# Reading an antibody interface, one side chain at a time

Our target is a co-chaperone DjlA N-terminal domain-containing protein from Bacillota, possibly just one domain of it: MFLNMLNERESKDFLELALIAMNINGIIKESEKAVFQTYKMETGLQDYELVGKDYNQLVTVFQASTKKVKKAIIIELAGVLDADEEVDENERKWIEKLGIDWGFRNTEIRKMVRWVEDFNDLLKEGYEYINNR

Our starting binder is an antibody Fv, numbered sequentially along each chain: VH: EVQLQESGPSLVKPSQTLSLTCSVTGDSVTSTYWSWIRKFPGNKLEYMGYIEKSGSAEYHPSLKSRISITRDTSKNQYYLQLNSVTTEDTATYYCARSGFEYWGQGTSVTVSS VL: DIVLTQSPATLSVTPGDSVSLSCRASQSVLIFLHWYQQKSHESPRLLIKYISTRESGIPSRFSGSGSGTDFTLSINSVETEDFGMYFCQQSLEEPVTFGGGTKLEIK

A model of the two together, with the target as the first chain:
């Protein structure tokens, strides 16, 4: 949705970070795999081979990125984690740690995650109007 | 605080269905993903599958034709059914919460005539 | 399926020894390699995630290293409570797979 704000290097590093986010609970769900494929298409990186950067490397690389880019990443990662409905406690803690490591206040991070959850609820309601009645 | 407890028969005959229950306390079975794992004699671990927050389940490909993972939200339980068991299904069965910090104690199941 | 091969199968040591347990993957698992301990009659316990990140409450004598296909769990100065089974696990590709285990036993 917002990945067009990232340059090519940021997009590659975002895919590395997204893979870590999807692994928080030790299982990558089918819904998360589907969103990850959408990320590859949106960034034009269908053929990019992941190199396996760790969390600390990725946090450090993105320190040079703008606040807009960091917010877009937080929103997109909350979106993949909310793919099947709600962000669980472990996923929420992980997103909050990421935002804090990038210098955001916890309240800012929570507002972004809530926005993603509300957006997905509204989208679901829209489909119910289209499909069921 | 989160606790998981497996229950079910310790002995099942070949060709029957193995049915196990995982009872969860301290968390909701709808809050996250919940898994079944088994350990064979000889200490080999096999990930069997999981049930998502939505209630949809995903399974190990080798088991997909005979496994079912379901839940009952009113009882805060989730279930394993394994059809057409053989002696090779003899194992200790574990339920586990996503993140794998919380496991049940395991229940030993023998498949024998 | 990604096969994880652990060696040695059994490692006999005296408390106080330092040991290294090996896990080799049939293809790269990037950083998505985790270590578990299982003591007799207990469930598995997650020790280390993402090659080297210790879980909360895990003693500092446990450490992990490696990359890609070759990984090591190190136990510096083994204590009597450390005897048991150790498993590696990958979470990069379905199906999620475990190694065959290394038994750490008293000599």
């Amino acid at each position: 949705m917002f990945l067009n704000m990232l340059n090519e290097r940021e997009s590659k590093d975002f895919l590395e970070l997204a893979l870590i986010a999807m692994n928080i609970n030790g299982i990558i769900k089918e819904s998360e795999k589907a969103v990850f494929q959408t990320y590859k298409m949106e960034t034009g990186l269908q053929d990019y081979e992941l190199v396996g950067k760790d969390y600390n490397q990725l946090v450090t690389v993105f320190q040079a990125s703008t606040k807009k880019v960091k917010k877009a990443i937080i929103i997109e990662l909350a979106g993949v984690l909310d793919a099947d409905e709600e962000v669980d406690e472990n996923e929420r803690k992980w997103i909050e740690k990421l935002g804090i490591d990038w210098g955001f206040r916890n309240t800012e991070i929570r507002k972004m995650v809530r926005w993603v959850e509300d957006f997905n609820d509204l989208l679901k309601e829209g489909y119910e109007y289209i499909n069921n009645r | 605080e989160v606790q998981l407890q497996e229950s079910g028969p310790s002995l099942v005959k070949p060709s029957q269905t193995l049915s196990l229950t995982c009872s969860v306390t301290g968390d909701s079975v709808t809050s996250t993903y919940w898994s079944w794992i088994r350990k064979f004699p000889g200490n080999k671990l096999e990930y069997m599958g999981y049930i998502e927050k939505s209630g949809s389940a995903e399974y190990h490909p080798s088991l997909k034709s005979r496994i079912s993972i379901t839940r009952d939200t009113s009882k805060n339980q989730y279930y394993l059914q394994l059809n057409s068991v053989t002696t090779e299904d003899t194992a200790t069965y574990y339920c586990a919460r996503s993140g794998f910090e919380y496991w049940g104690q395991g229940t030993s199941v023998t498949v024998s005539s | 399926d990604i096969v994880l091969t652990q060696s040695p199968a059994t490692l006999s040591v005296t408390p106080g020894d330092s040991v290294s347990l090996s896990c080799r993957a049939s293809q790269s698992v990037l950083i998505f390699l985790h270590w578990y301990q299982q003591k007799s009659h207990e469930s598995p316990r997650l020790l280390i995630k993402y090659i080297s990140t210790r879980e909360s409450g895990i003693p500092s004598r446990f450490s992990g290293s490696g990359s890609g296909t070759d990984f090591t769990l190190s136990i510096n100065s083994v204590e009597t409570e450390d005897f048991g089974m150790y498993f590696c696990q990958q979470s990069l590709e379905e199906p999620v797979t475990f190694g065959g285990g290394t038994k750490l036993e008293i000599k």

Let's look at the site. A helix presents L19, I20, N23 and I24, then leads into a loop, N25 to K29, followed by helical E30 and K33. A second loop runs from L50 to D54, and a largely acidic stretch from D84 to N90. The light chain covers the first helix and the L50 loop, the heavy chain faces the acidic stretch, and both meet the N25 loop.

Every structure here is computed, and every verdict on binding is a prediction drawn from a modeled interface.

## Around target N23 and the neighboring loops

We begin with two substitutions, heavy-chain S98G and light-chain F32W. The serine rests against target N25, and the phenylalanine against L19, I20 and N23. If the binder takes on both, its predicted engagement with the target is severely impaired, so we keep the starting design. No reliable pose emerges. Tryptophan may be too bulky, or glycine may loosen CDR-H3, but we cannot separate the two.

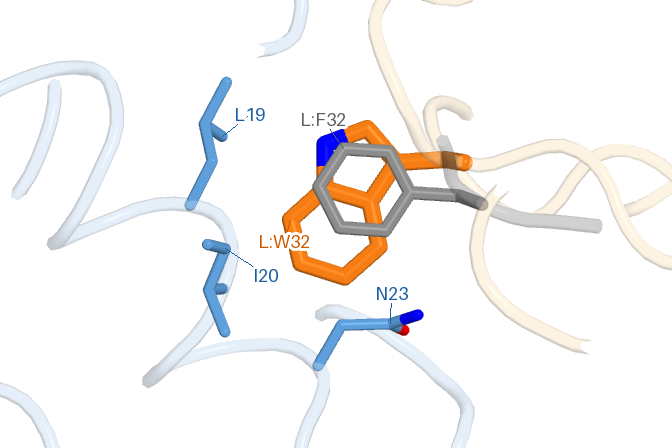
Light-chain F32W beside target L19, I20 and N23, with the old side chain in gray, the new one in orange and target residues in blue. These views use one predicted model apiece and draw its polar contacts as dashes; the text counts only contacts that most of the models share.

Next comes heavy-chain K53R, in CDR-H2. The lysine forms a salt bridge with target D84 and a hydrogen bond to the E86 backbone, while sitting near the like charge of K29. K53R leaves predicted potency about equal, and we stay with lysine. Arginine lies against E86 and D88 and makes its salt bridge with E86. Plausibly, this acidic loop offers either positive side chain a partner.

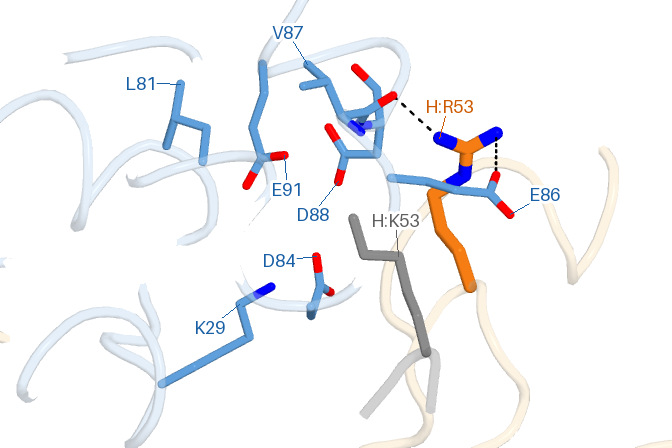
Heavy-chain K53R among target residues including K29, D84, E86 and D88.

Step three pairs heavy-chain E58L with light-chain S91D. The glutamate only grazes target E30, while the serine hydrogen-bonds to N23 and sits against G26. Once both are in the sequence, predicted affinity is far lower, and we set them aside. The model finds no convincing placement. Burying a charge at the serine's position could be costly, though E58L may contribute too.

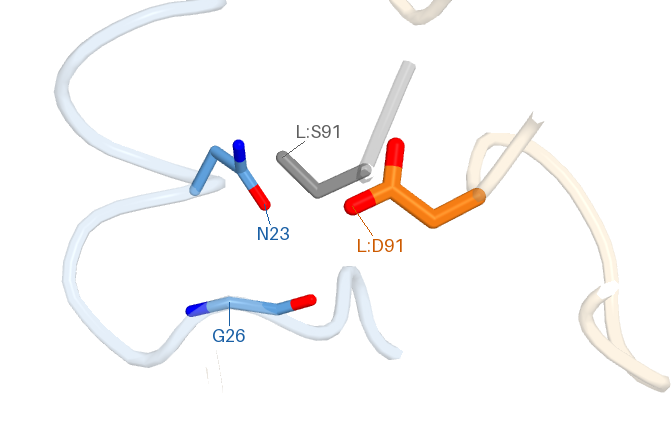
Light-chain S91D beside target N23 and G26.

Now consider light-chain I31N and V96N. The isoleucine nestles against target I20, G52, K53 and D54, and the valine just brushes G26. This variant is one to drop: it is predicted to bind far worse. With no dependable pose, we can only suspect that two polar amides poorly replace the hydrophobic surface.

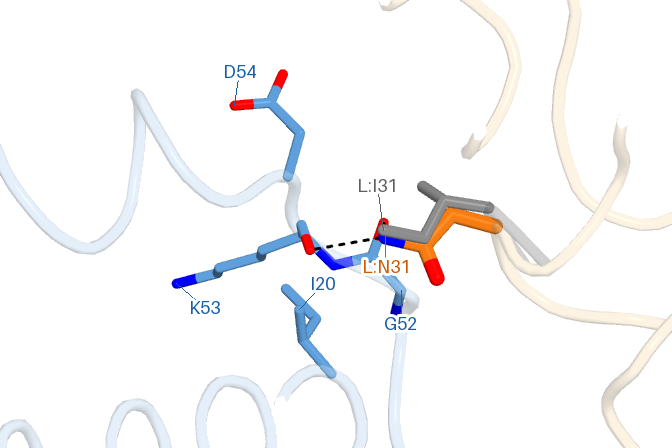
Light-chain I31N with target I20, G52, K53 and D54.

Step five makes a single substitution, light-chain F32E, at the ring that covers target L19, I20 and N23. In this variant, predicted recognition is far poorer, and we keep the phenylalanine. The pose becomes uncertain, and this time one position is responsible. A carboxylate probably cannot pay for shedding its water against leucine and isoleucine.

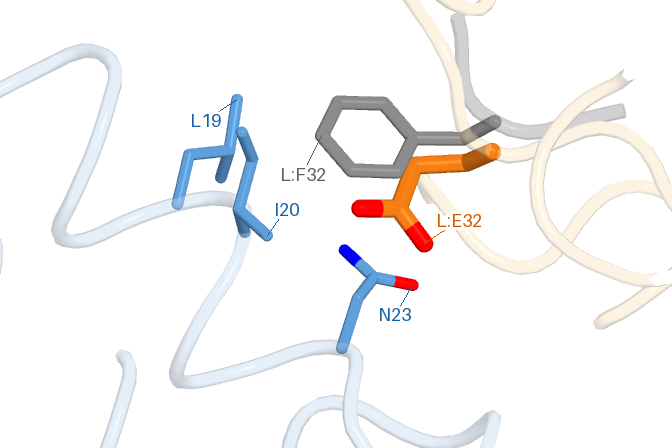
Light-chain F32E, laid onto the earlier design's pose, near target L19, I20 and N23.

What about light-chain F32Q together with S91Q? Both original residues touch target N23, the ring by packing and the serine by a hydrogen bond. With these glutamines, the modeled complex seems far more loosely bound, and neither is kept. No trustworthy pose appears. Glutamine is uncharged, but it may lack the ring's hydrophobic face at one position and crowd the other.

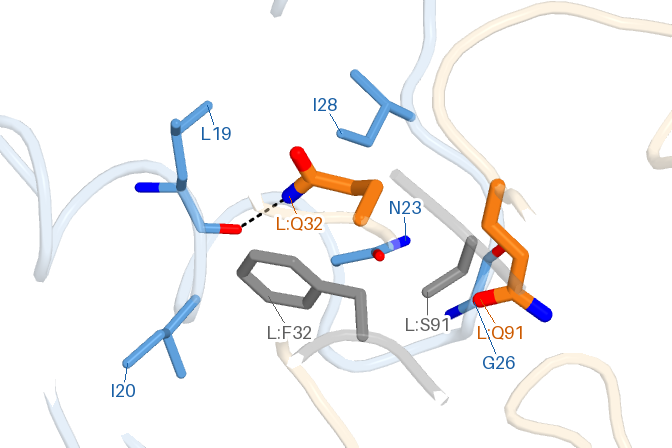
Light-chain F32Q and S91Q with target L19, I20, N23, G26 and I28.

## Around target I27, I24 and L50

Step seven combines heavy-chain Y50D and light-chain L30W. The tyrosine leans on target I27, and the leucine on L50 and G52. If the binder takes on this pair, we expect greatly impaired engagement, so the starting design stands. Again the binder has no settled position. Either a charge beside I27 or a bulky ring beside L50 could be the cause.

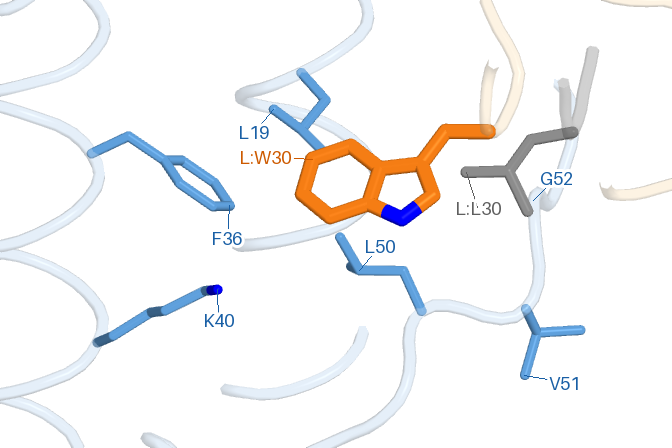
Light-chain L30W near target residues including L19, L50, V51 and G52.

We turn to light-chain K49Y and Y50H. The framework lysine hydrogen-bonds to the backbone of target I24, and the CDR-L2 tyrosine to that of N23. The pair is predicted to render the binder less potent than the best design so far, and we leave it behind. The new tyrosine finds no lasting contact, the histidine only skims I20 and N23, and heavy-chain F100 loses its packing on G26. The replacements probably cannot reach the backbone as the originals do.

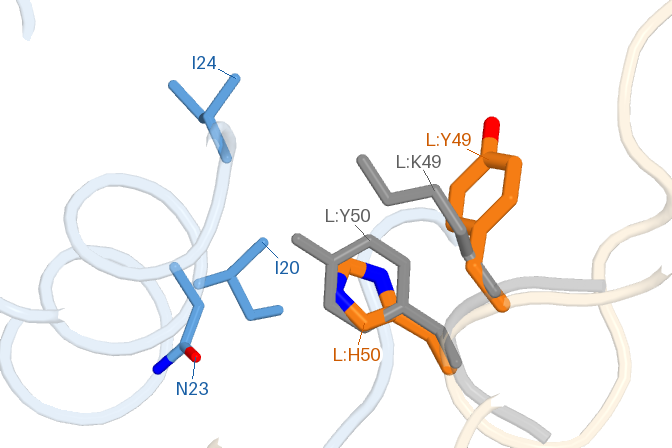
Light-chain K49Y and Y50H beside target I20, N23 and I24.

## Around target K29 and N25

Step nine brings heavy-chain Y33W and light-chain F32V. The tyrosine lies against target N25 and K29 and hydrogen-bonds to K29, while the phenylalanine covers L19, I20 and N23. Once these are in the sequence, computed affinity is much lower, and we discard both. There is no credible pose to inspect. Valine may leave the helix underpacked, and tryptophan may crowd the loop.

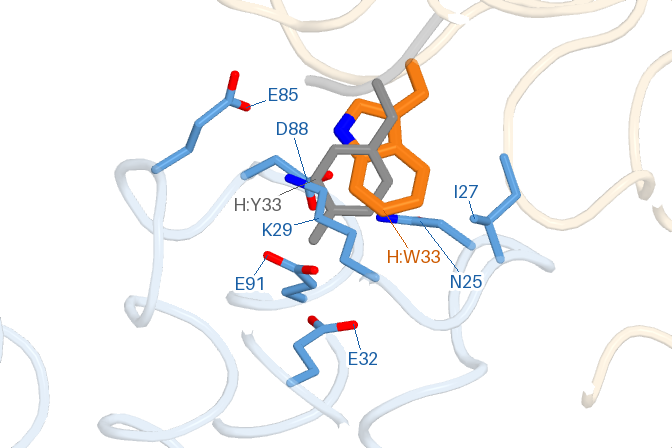
Heavy-chain Y33W among target residues including N25, I27, K29 and D88.

Now take heavy-chain Y33A with light-chain E94Q. The tyrosine has those same N25 and K29 contacts, and the glutamate forms a salt bridge with target K33 but sits close to negative E30. This variant is a keeper: it is predicted to bind better and becomes the best design so far.

The alanine merely grazes D88, and the glutamine hydrogen-bonds to the I28 backbone. Elsewhere, heavy-chain K53 gains packing on D88, and light-chain L92 on L19. Removing the ring may let the chains settle, and the amide may relieve repulsion, but neither substitution can claim the credit alone. Notice that giving up a salt bridge can be part of an improvement.

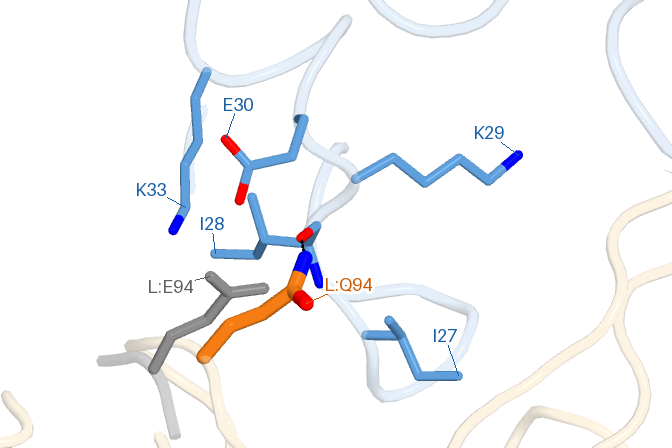
Light-chain E94Q with target I27, I28, K29, E30 and K33.

On that new background we try heavy-chain S98A, where the serine now both touches and hydrogen-bonds to target N25. In this variant, predicted recognition is better, and we carry it forward as the best design so far. Alanine keeps the packing without the hydrogen bond. In CDR-H2, S54 gains a backbone hydrogen bond to target E85, and E52 moves against E85 despite their like charges. Perhaps a methyl group seats the heavy chain better than a partly buried hydroxyl, though the local contacts alone don't explain the gain.

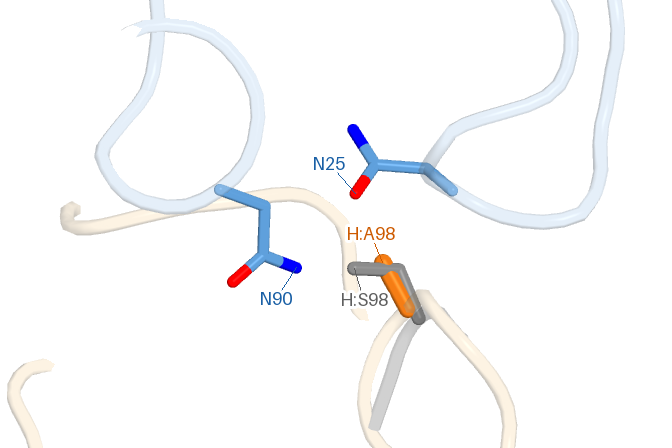
Heavy-chain S98A beside target N25 and N90.

## Around target N90 and the L50 loop

Next door is heavy-chain R97P. In the best design so far, this arginine hydrogen-bonds to target N90. With proline, the modeled complex seems more loosely bound, so arginine stays. Proline makes no stable target contact. Heavy-chain A98 picks up I27, but S31 loses its backbone hydrogen bond with E89, and T32 lets go of D88. Proline likely both removes a donor and reshapes the base of CDR-H3.

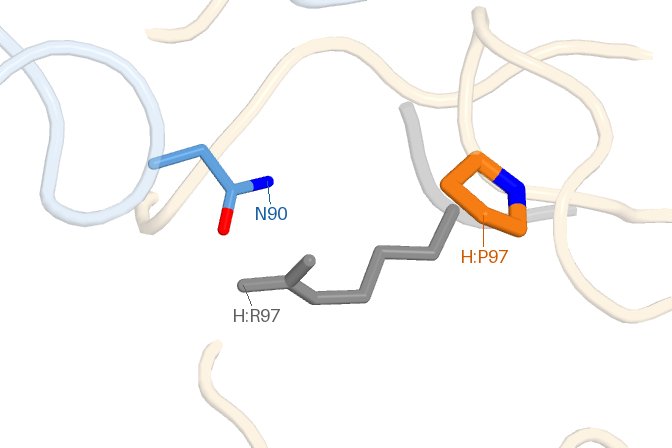
Heavy-chain R97P near target N90.

Step thirteen is light-chain I31Y, where the isoleucine now contacts target I20, G52 and D54. If the binder takes on tyrosine, predicted engagement is badly impaired, and we keep isoleucine. The ring touches G52, K53 and D54 but misses I20. The heavy chain's contacts shift too, gaining a salt bridge to D84 and packing on K29 while losing contacts with E85 and E89. Together with the earlier asparagine variant, this suggests a need for a compact hydrophobic group that reaches I20.

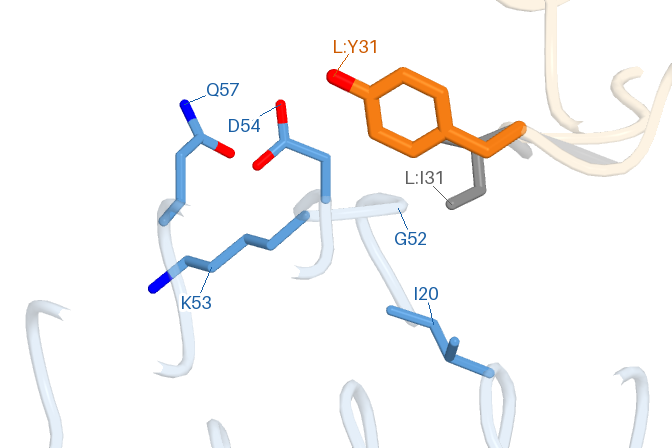
Light-chain I31Y with target I20, G52, K53, D54 and Q57.

Now we pair light-chain L30R with S91N. The leucine rests on target L50 and G52, and the serine hydrogen-bonds to N23 and touches G26. These substitutions are predicted to render the binder far less potent, and we keep neither. Arginine still touches L50 and hydrogen-bonds to its backbone, but loses G52. Asparagine hydrogen-bonds to both N23 and the G26 backbone, and light-chain Y50 gains a bond to N23. The contacts don't readily explain so large a drop; the extra bonds may not repay the cost of burying larger polar groups.

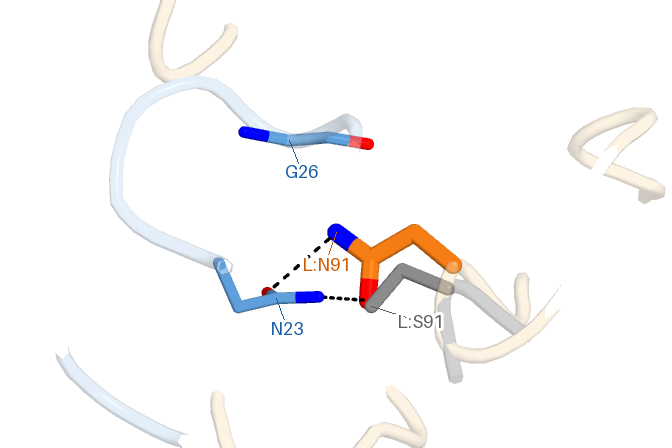
Light-chain S91N beside target N23 and G26.

## What this target wants

The overall best design carries heavy-chain Y33A and S98A with light-chain E94Q: VH: EVQLQESGPSLVKPSQTLSLTCSVTGDSVTSTAWSWIRKFPGNKLEYMGYIEKSGSAEYHPSLKSRISITRDTSKNQYYLQLNSVTTEDTATYYCARAGFEYWGQGTSVTVSS VL: DIVLTQSPATLSVTPGDSVSLSCRASQSVLIFLHWYQQKSHESPRLLIKYISTRESGIPSRFSGSGSGTDFTLSINSVETEDFGMYFCQQSLEQPVTFGGGTKLEIK

It is predicted to bind far better than the start, with moderate confidence in the modeled interface.

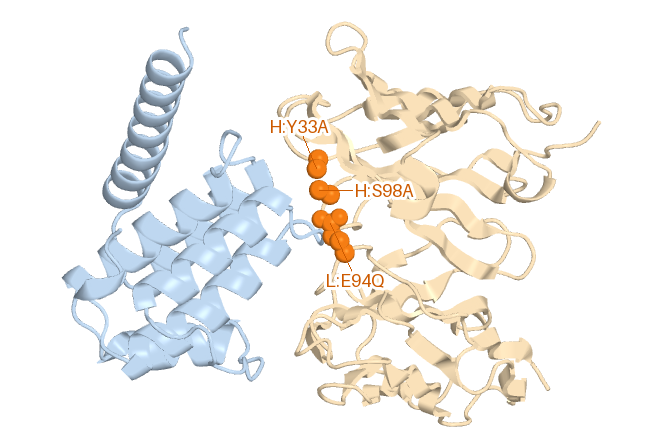
The whole final complex, with the target in pale blue, the binder in pale orange and side chains that differ from the start as orange spheres.

On the light chain, the predictions favor hydrophobic cover for the first helix and the L50 loop: phenylalanine at 32, isoleucine at 31 and leucine at 30. They also favor a small serine at 91 beside target N23, the original K49 and Y50, and neutral glutamine at 94. Of these, only positions 31 and 32 are tested alone.

On the heavy chain, they favor alanine at 98 and, alongside light-chain Q94, alanine at 33. R97 reaches target N90, and a positive residue at 53 meets the acidic loop, supported by S31, T32 and S54. Heavy-chain Y47 and Y50 cover I27, while G99 and F100 hold N25 and G26.

The predictions argue against charge on the L19 and I20 patch, a large ring at light-chain 31, proline at heavy-chain 97 and, more tentatively, anything larger than serine at light-chain 91. Here they appear to reward close fit more than added hydrogen bonds.